Exploring nanobody edits against a ferredoxin

The target is a 2Fe-2S ferredoxin from Aphanothecaceae.

Target sequence: MSRTPKIDETFSVTLINEKRDLDKTILVSEREIILDIAEQEQLKLPYSCRAGACIDCLGKVVKGQVDQSEKALEFLKPDELKAGYVLLCACSPRSDCVIETHQAEELFGED

Starting nanobody, numbered sequentially along the chain: QVKLQESGGGLVQPGESLTLSCAVSVRMRRIIRAGWYRQAPGKQREMVASIARNDRTEYLDSVKGRFTVSRDNTKNTVKLQMNSLKPEDTAIYYCNALIYLRGGSTDYWGQGTQVTVSS

In silico complex, binder last:
Amino acid sequence: MSRTPKIDETFSVTLINEKRDLDKTILVSEREIILDIAEQEQLKLPYSCRAGACIDCLGKVVKGQVDQSEKALEFLKPDELKAGYVLLCACSPRSDCVIETHQAEELFGED
Amino acid sequence: QVKLQESGGGLVQPGESLTLSCAVSVRMRRIIRAGWYRQAPGKQREMVASIARNDRTEYLDSVKGRFTVSRDNTKNTVKLQMNSLKPEDTAIYYCNALIYLRGGSTDYWGQGTQVTVSS
């Protein structure tokens, strides 16, 4: 059976971060941006609008599928994409998902 | 402190070439994207060329085929090769970089370098 969602289908997106005691599930449709809905649900996730593309909003998909914009693909390297990194400001769910938040700190390490 | 320092500007004749360089004081791995903007008197600053951390490039339509942006990770520089220069390329050219430091990304700008193409 196909698990491909219809355009209006809504998915559970679980946002986790152990260090920040974050474990919150939000409902996001296939057409909505995960960060936008998280913000509407009063979650304070990192982002930066100054550059038009936010590495600050980096997450990592643990389970499930998302679709990322072409802009997000410009900023992420192929090995990062394979590892499951996503830009929460530029992606929408394609299934129920579990996503780790605040991953930019991990990706770049200490200064 | 992050510093961007441009060099290579000057006065040239139409059809000549210039290479602009931008020295960046952080390691290139921290640069999310870098590039060049220009501003002529009385006009808005416009993006000329950019290079992202995955080496994808983008160019202003009017400079495609004439300008090439690149980076040198060994020298921590971003370069703009400008060929077949025209009077309409006359502007102050600014280096720009989006850099991730201390938990966030921020755009940084150089002071600019003048490029003048005589008519």

All structures and outcomes here are computed, not measured, so real binding may differ.

Problem. With the starting nanobody as the reference, what does Leu98Asp in CDR3 do?

Solution. The edit is predicted to be deleterious. The binder's Leu98 has no steady target contact, yet the variant cannot be placed confidently, so lost contacts offer no explanation. A charge here may disturb the loop.

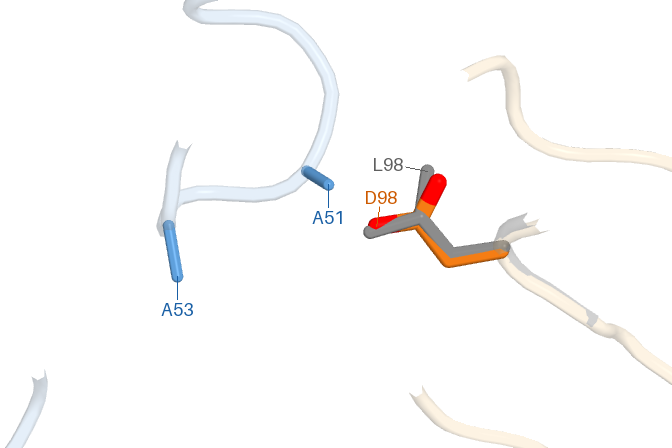
Leu98Asp overlaid on the reference pose near target Ala51 and Ala53, with the old side chain gray, the new one orange and target residues blue. These views use one predicted model apiece and draw its polar contacts as dashes; the text goes by what most predictions agree on, which may be fewer bonds.

Problem. How does Arg53Gln in CDR2 fare?

Solution. It ranks lower. The binder's Arg53 forms a salt bridge with target Glu80, hydrogen bonds to the Phe75 backbone and rests against Phe75 and Lys77, despite the latter's like charge. Glutamine leaves the pose uncertain, perhaps because it is too short to span this patch.

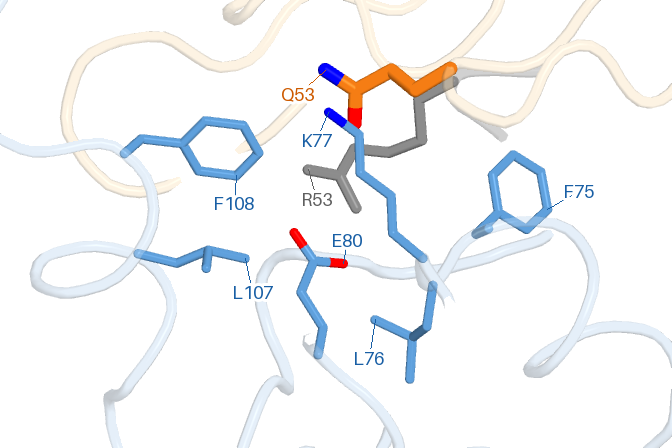
Arg53Gln overlaid on the reference pose near target Phe75, Lys77 and Glu80.

Problem. What follows from Tyr100Leu in CDR3?

Solution. The modelled interaction gets weaker. The binder's Tyr100 lies against target Ile55, Asp56, Ala104 and Phe108, whereas leucine yields no reliable pose. A flat ring probably fits this surface better than a branched chain.

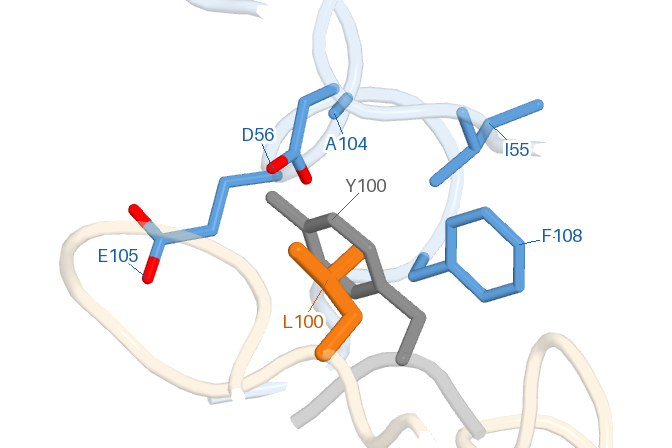
Tyr100Leu beside target Ile55, Asp56, Ala104 and Phe108.

Problem. What about Arg56Met + Tyr100His + Gly104Lys, in CDR2 and CDR3?

Solution. The combination is predicted to be neutral. Histidine keeps the ring's packing and hydrogen bonds to target Asp56 and Glu105. The binder's Arg102 gains a backbone hydrogen bond to target Glu105, while its Arg30 loses one to the Phe108 backbone, so the changes may cancel. Binder positions 56 and 104 remain peripheral.

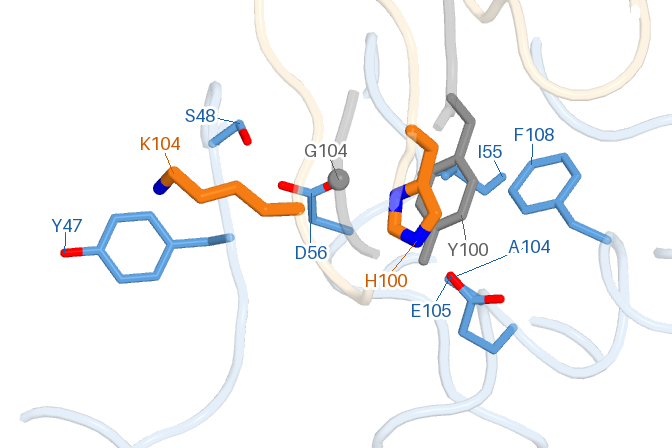
Tyr100His + Gly104Lys near target Ile55, Asp56, Glu105 and Phe108.

Problem. How does Arg56Gln + Arg102Gln compare?

Solution. It ranks about level. The glutamines only graze target Glu74 and Glu105, and neither arginine held a firm contact, so these charges seem dispensable here. The binder's Arg53 loses its hydrogen bond to the target's Phe75 backbone at no evident cost.

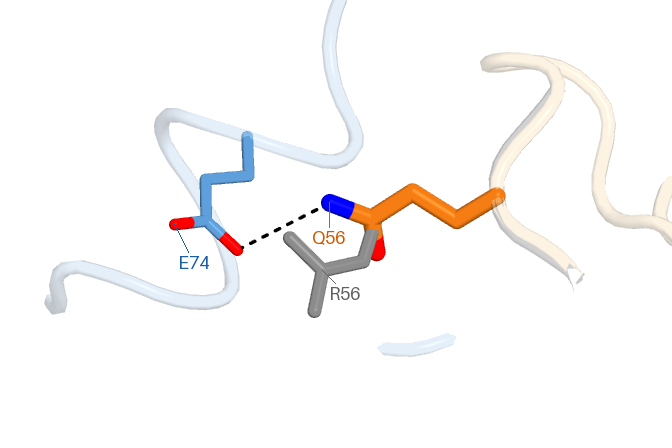
Arg56Gln near target Glu74, with the old binder overlaid on the new pose.

Problem. What does Ala52Gly + Arg53Gln + Leu98Ile do?

Solution. It brings a large predicted loss, and the pose becomes uncertain. Of these binder residues, only Arg53 steadily touches the target. The drop exceeds that of Arg53Gln alone, suggesting that a flexible glycine or a differently branched isoleucine adds harm, though their effects cannot be separated.

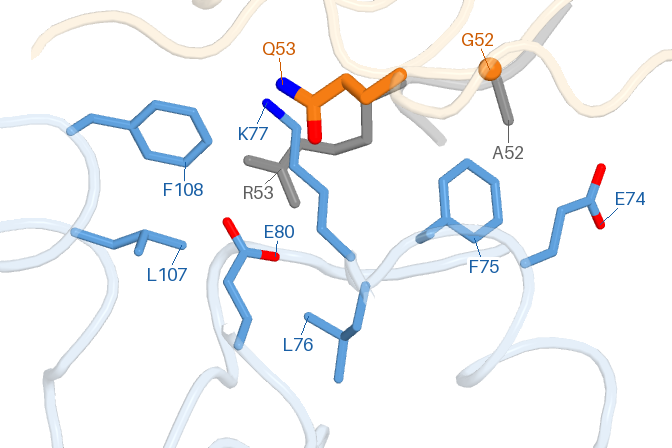
Ala52Gly + Arg53Gln overlaid on the reference pose near target Phe75, Lys77 and Glu80.

Problem. What happens with Tyr100Val + Ser105Arg in CDR3?

Solution. The variant ranks far lower and has no dependable pose. Besides removing the ring, it replaces the binder's Ser105, which hydrogen bonds to target Asp56 through both backbone and side chain. Arginine complements aspartate in charge but may be too bulky here; either edit could be responsible.

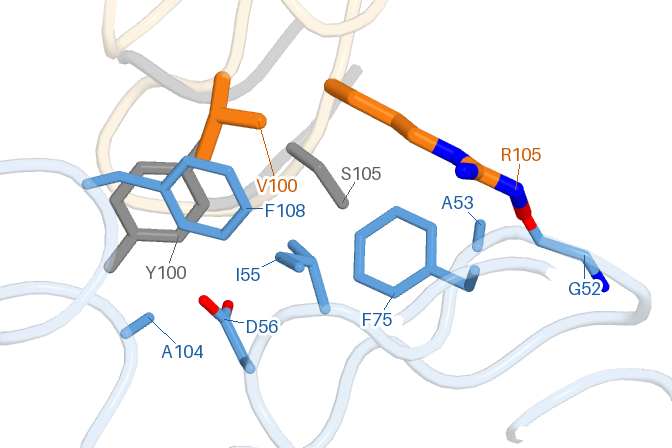
Tyr100Val + Ser105Arg near target Ile55, Asp56 and Phe108.

Problem. What is the effect of Arg102Lys in CDR3?

Solution. The modelled interaction is essentially unchanged. Both side chains are positive, and neither steadily touches the target. The hydrogen bond from binder Arg53 to the target's Phe75 backbone again disappears without apparent penalty.

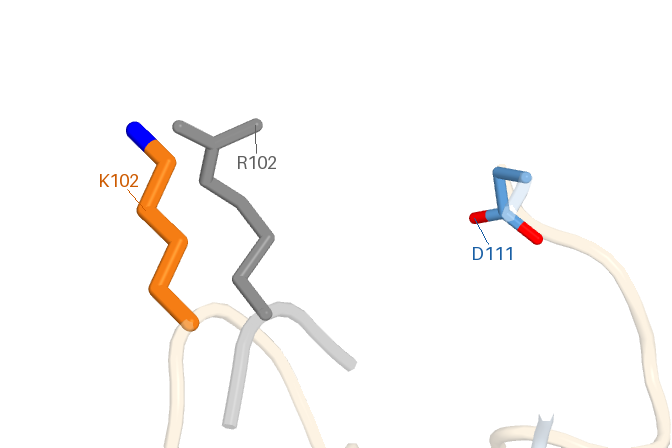
Arg102Lys with target Asp111.

Problem. How does Arg29Lys + Ala52Leu, in CDR1 and CDR2, fare?

Solution. It is predicted to be beneficial and becomes the reference. Like arginine, Lys29 packs against target Phe108 and hydrogen bonds to its backbone, but it adds a hydrogen bond to the Glu110 backbone and a salt bridge with Asp111. Leu52 has no steady contact, and the binder's Arg30 and Ile32 give up interactions with target Phe108. Lysine may suit the target's acidic tail, although leucine could contribute indirectly.

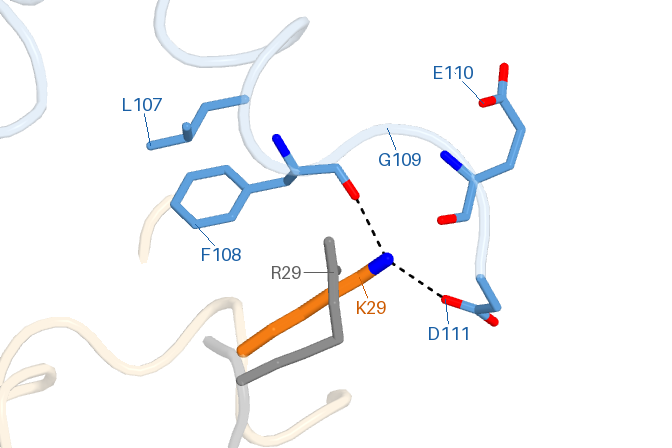
Arg29Lys beside target Phe108, Glu110 and Asp111.

Problem. What does Arg30Lys + Arg56Pro + Tyr100Phe, spanning all three CDRs, do?

Solution. The modelled interaction gets weaker. In the current reference, the binder's Arg30 and Arg56 form salt bridges with target Glu105 and Glu74, respectively, and both are lost. Phe100 keeps most of the ring's packing but leaves target Asp56. New contacts, including Lys30's hydrogen bond to the target's Phe108 backbone, apparently do not compensate.

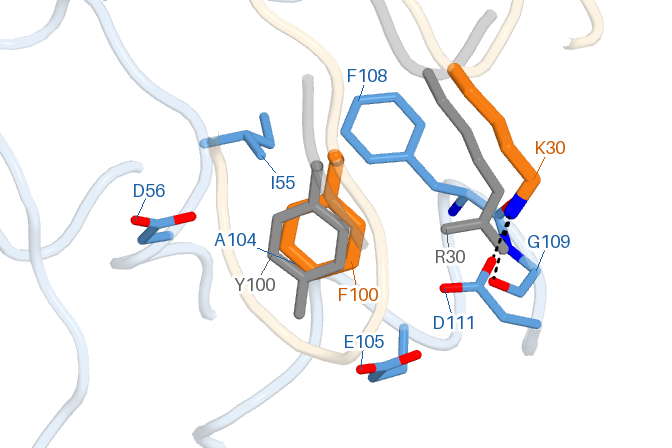
Arg30Lys + Tyr100Phe near target Asp56, Glu105 and Phe108.

Problem. What comes of Arg53Tyr + Asn54Tyr + Gly104Arg, in CDR2 and CDR3?

Solution. The variant ranks higher and is carried forward as the reference. Tyr53 trades arginine's salt bridge with target Glu80 for a hydrogen bond, bonds to the Lys77 backbone, and packs against Lys77, Glu80 and Phe108. It also removes the like charge beside Lys77. Tyr54 preserves the hydrogen bond to the target's Glu74 backbone while covering Leu76, Lys77 and Pro78.

Arg104 only brushes target Asp56. Elsewhere, binder Leu98 meets target Cys54, and binder Arg30 loses its hold on Glu105 and Phe108. The tyrosines' mix of packing and hydrogen bonding plausibly explains the predicted gain, but no edit is isolated.

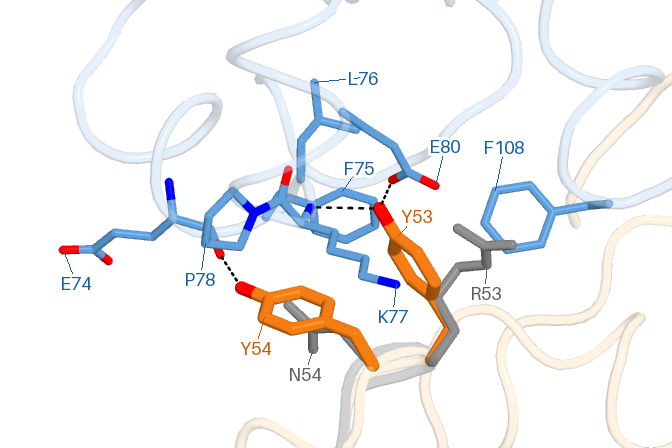
Arg53Tyr + Asn54Tyr near target Glu74, Lys77, Pro78 and Glu80, with the old binder overlaid on the new pose.

Problem. How does Ile32Val + Arg33Gly + Tyr53Pro, in CDR1 and CDR2, compare?

Solution. It is predicted to be strongly deleterious, with no trustworthy pose. The binder's Ile32 sits against target Ile55, Phe75 and Phe108, while Arg33 only skims the surface. Proline cannot supply Tyr53's ring or hydroxyl, and both proline and glycine may reshape the loops.

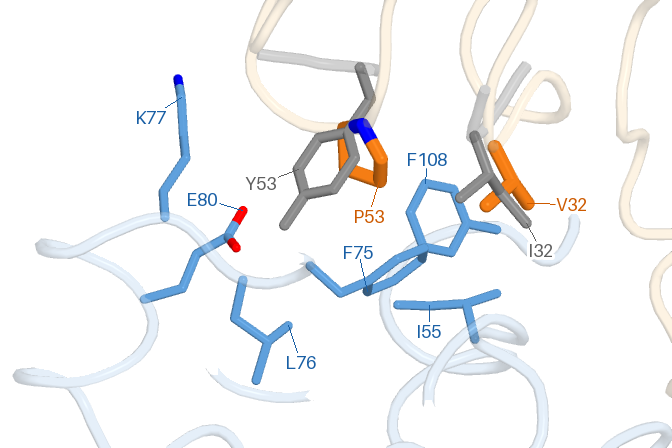
Ile32Val + Tyr53Pro near target Ile55, Phe75, Glu80 and Phe108.

Problem. What about Tyr53Asn + Tyr54Trp + Tyr100Met?

Solution. The predicted loss is large, and the binder's placement is uncertain. These tyrosines all pack and hydrogen bond, Tyr100 now bonding to target Glu105. Asparagine is shorter, tryptophan bulkier and methionine lacks a ring, so any could spoil the fit.

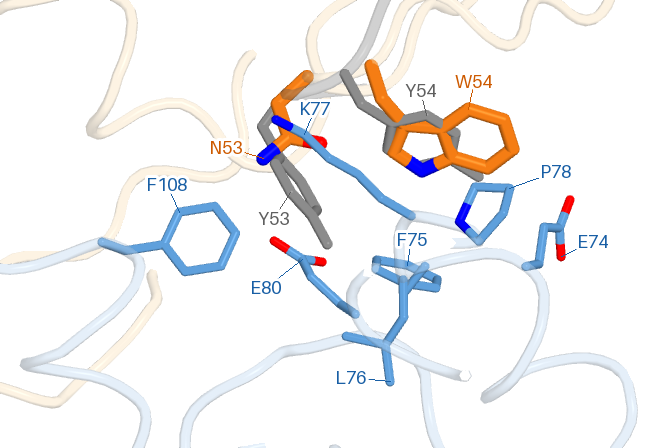
Tyr53Asn + Tyr54Trp near target Glu74, Lys77, Pro78 and Glu80.

Problem. What does Arg30Ile + Tyr53Met + Arg104Lys do?

Solution. It ranks far lower and lacks a convincing pose. The binder's Arg30 and Arg104 make only glancing contact in the reference, which puts suspicion on Tyr53Met without proving it. Methionine can pack but cannot reproduce the hydrogen bond to target Glu80.

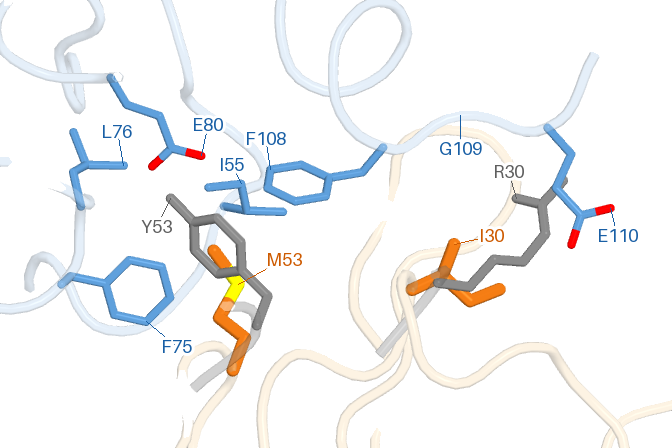
Arg30Ile + Tyr53Met near target Glu80, Phe108 and Glu110.

Problem. What is the effect of Ile32Thr in CDR1?

Solution. The modelled interaction gets stronger, making this variant the reference. Threonine touches the same target residues as isoleucine, Ile55, Phe75 and Phe108, and the binder's Tyr100 regains packing against target Asp56. The smaller side chain may let its neighbors settle, though the contacts explain little.

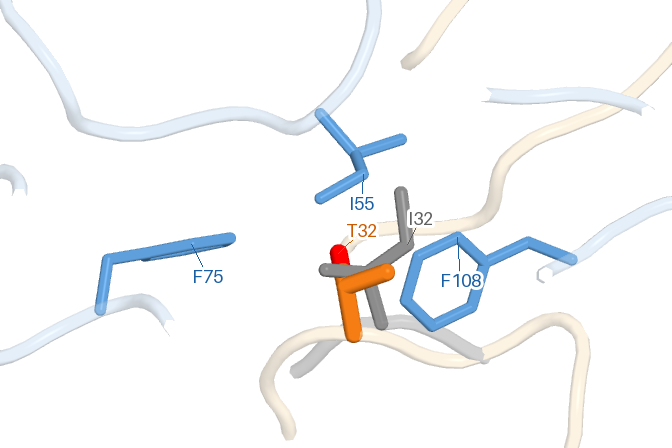
Ile32Thr beside target Ile55, Phe75 and Phe108.

Problem. How does Tyr54Phe + Tyr100His fare?

Solution. It produces a large predicted loss. Phe54 lacks the hydrogen bond to the target's Glu74 backbone and shifts from Pro78 toward Phe75. His100 bonds to target Asp56 but lets go of Ala104, Glu105 and Phe108, and new salt bridges from binder Arg27 and Lys29 to target Asp111 do not rescue it. Histidine was tolerated in an earlier combination, so the cause may be Phe54 or the changed surroundings.

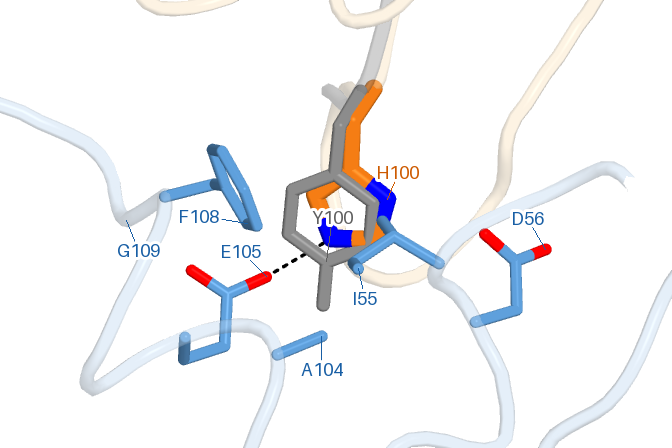
Tyr100His near target Ile55, Asp56, Glu105 and Phe108.

Problem. What follows from Thr32Phe + Ser105Val, in CDR1 and CDR3?

Solution. The modelled interaction gets much weaker. Phe32 additionally reaches target Cys54, while Val105 packs against Ile55 and Asp56 and makes backbone hydrogen bonds to Ser48 and Asp56, but loses serine's side-chain bond. Meanwhile, binder Leu98 leaves target Cys54, and binder Tyr100 leaves Ile55 and Asp56. The added bulk may crowd out these neighbors.

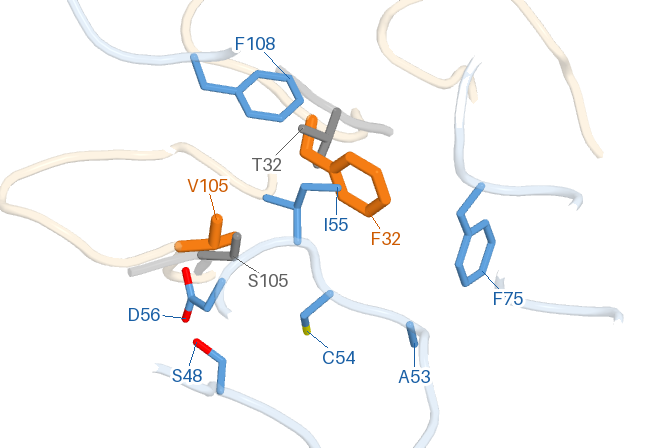
Thr32Phe + Ser105Val near target Cys54, Ile55, Asp56 and Phe75.

The best design carries Arg29Lys + Ile32Thr + Ala52Leu + Arg53Tyr + Asn54Tyr + Gly104Arg. It ranks far higher than the start, and its predicted interface is confident.

Final sequence: QVKLQESGGGLVQPGESLTLSCAVSVRMKRITRAGWYRQAPGKQREMVASILYYDRTEYLDSVKGRFTVSRDNTKNTVKLQMNSLKPEDTAIYYCNALIYLRGRSTDYWGQGTQVTVSS

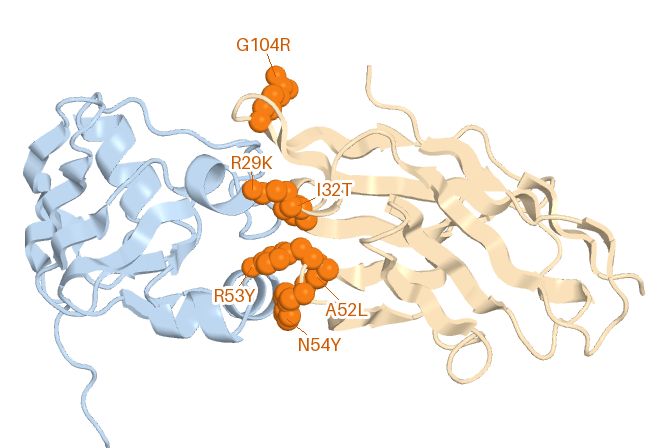
The final complex, with the target pale blue, the binder pale orange and side chains that differ from the start as orange spheres.

The predictions favor a binder that covers the target's hydrophobic Ile55, Phe75 and Phe108 while hydrogen bonding to the acidic residues around them. On the binder, this means a compact threonine at 32, Leu52 against target Phe75, Leu98 against Cys54, and tyrosines at 53, 54 and 100. The first two tyrosines cover the target stretch from Glu74 to Glu80, and the third reaches from Ile55 to the helix bearing Glu105. A small polar serine at binder position 105 suits target Asp56. At the rim, binder Lys29 meets the target's tail, Arg30 pairs with Glu110 and Arg56 with Glu74, while positions 102 and 104 appear more forgiving.

The predictions disfavor aspartate at binder position 98, glutamine at 53 and leucine at 100. With less certainty, since the edits came in combinations, they also argue against replacing any of the interface tyrosines or adding bulk at 32 and 105.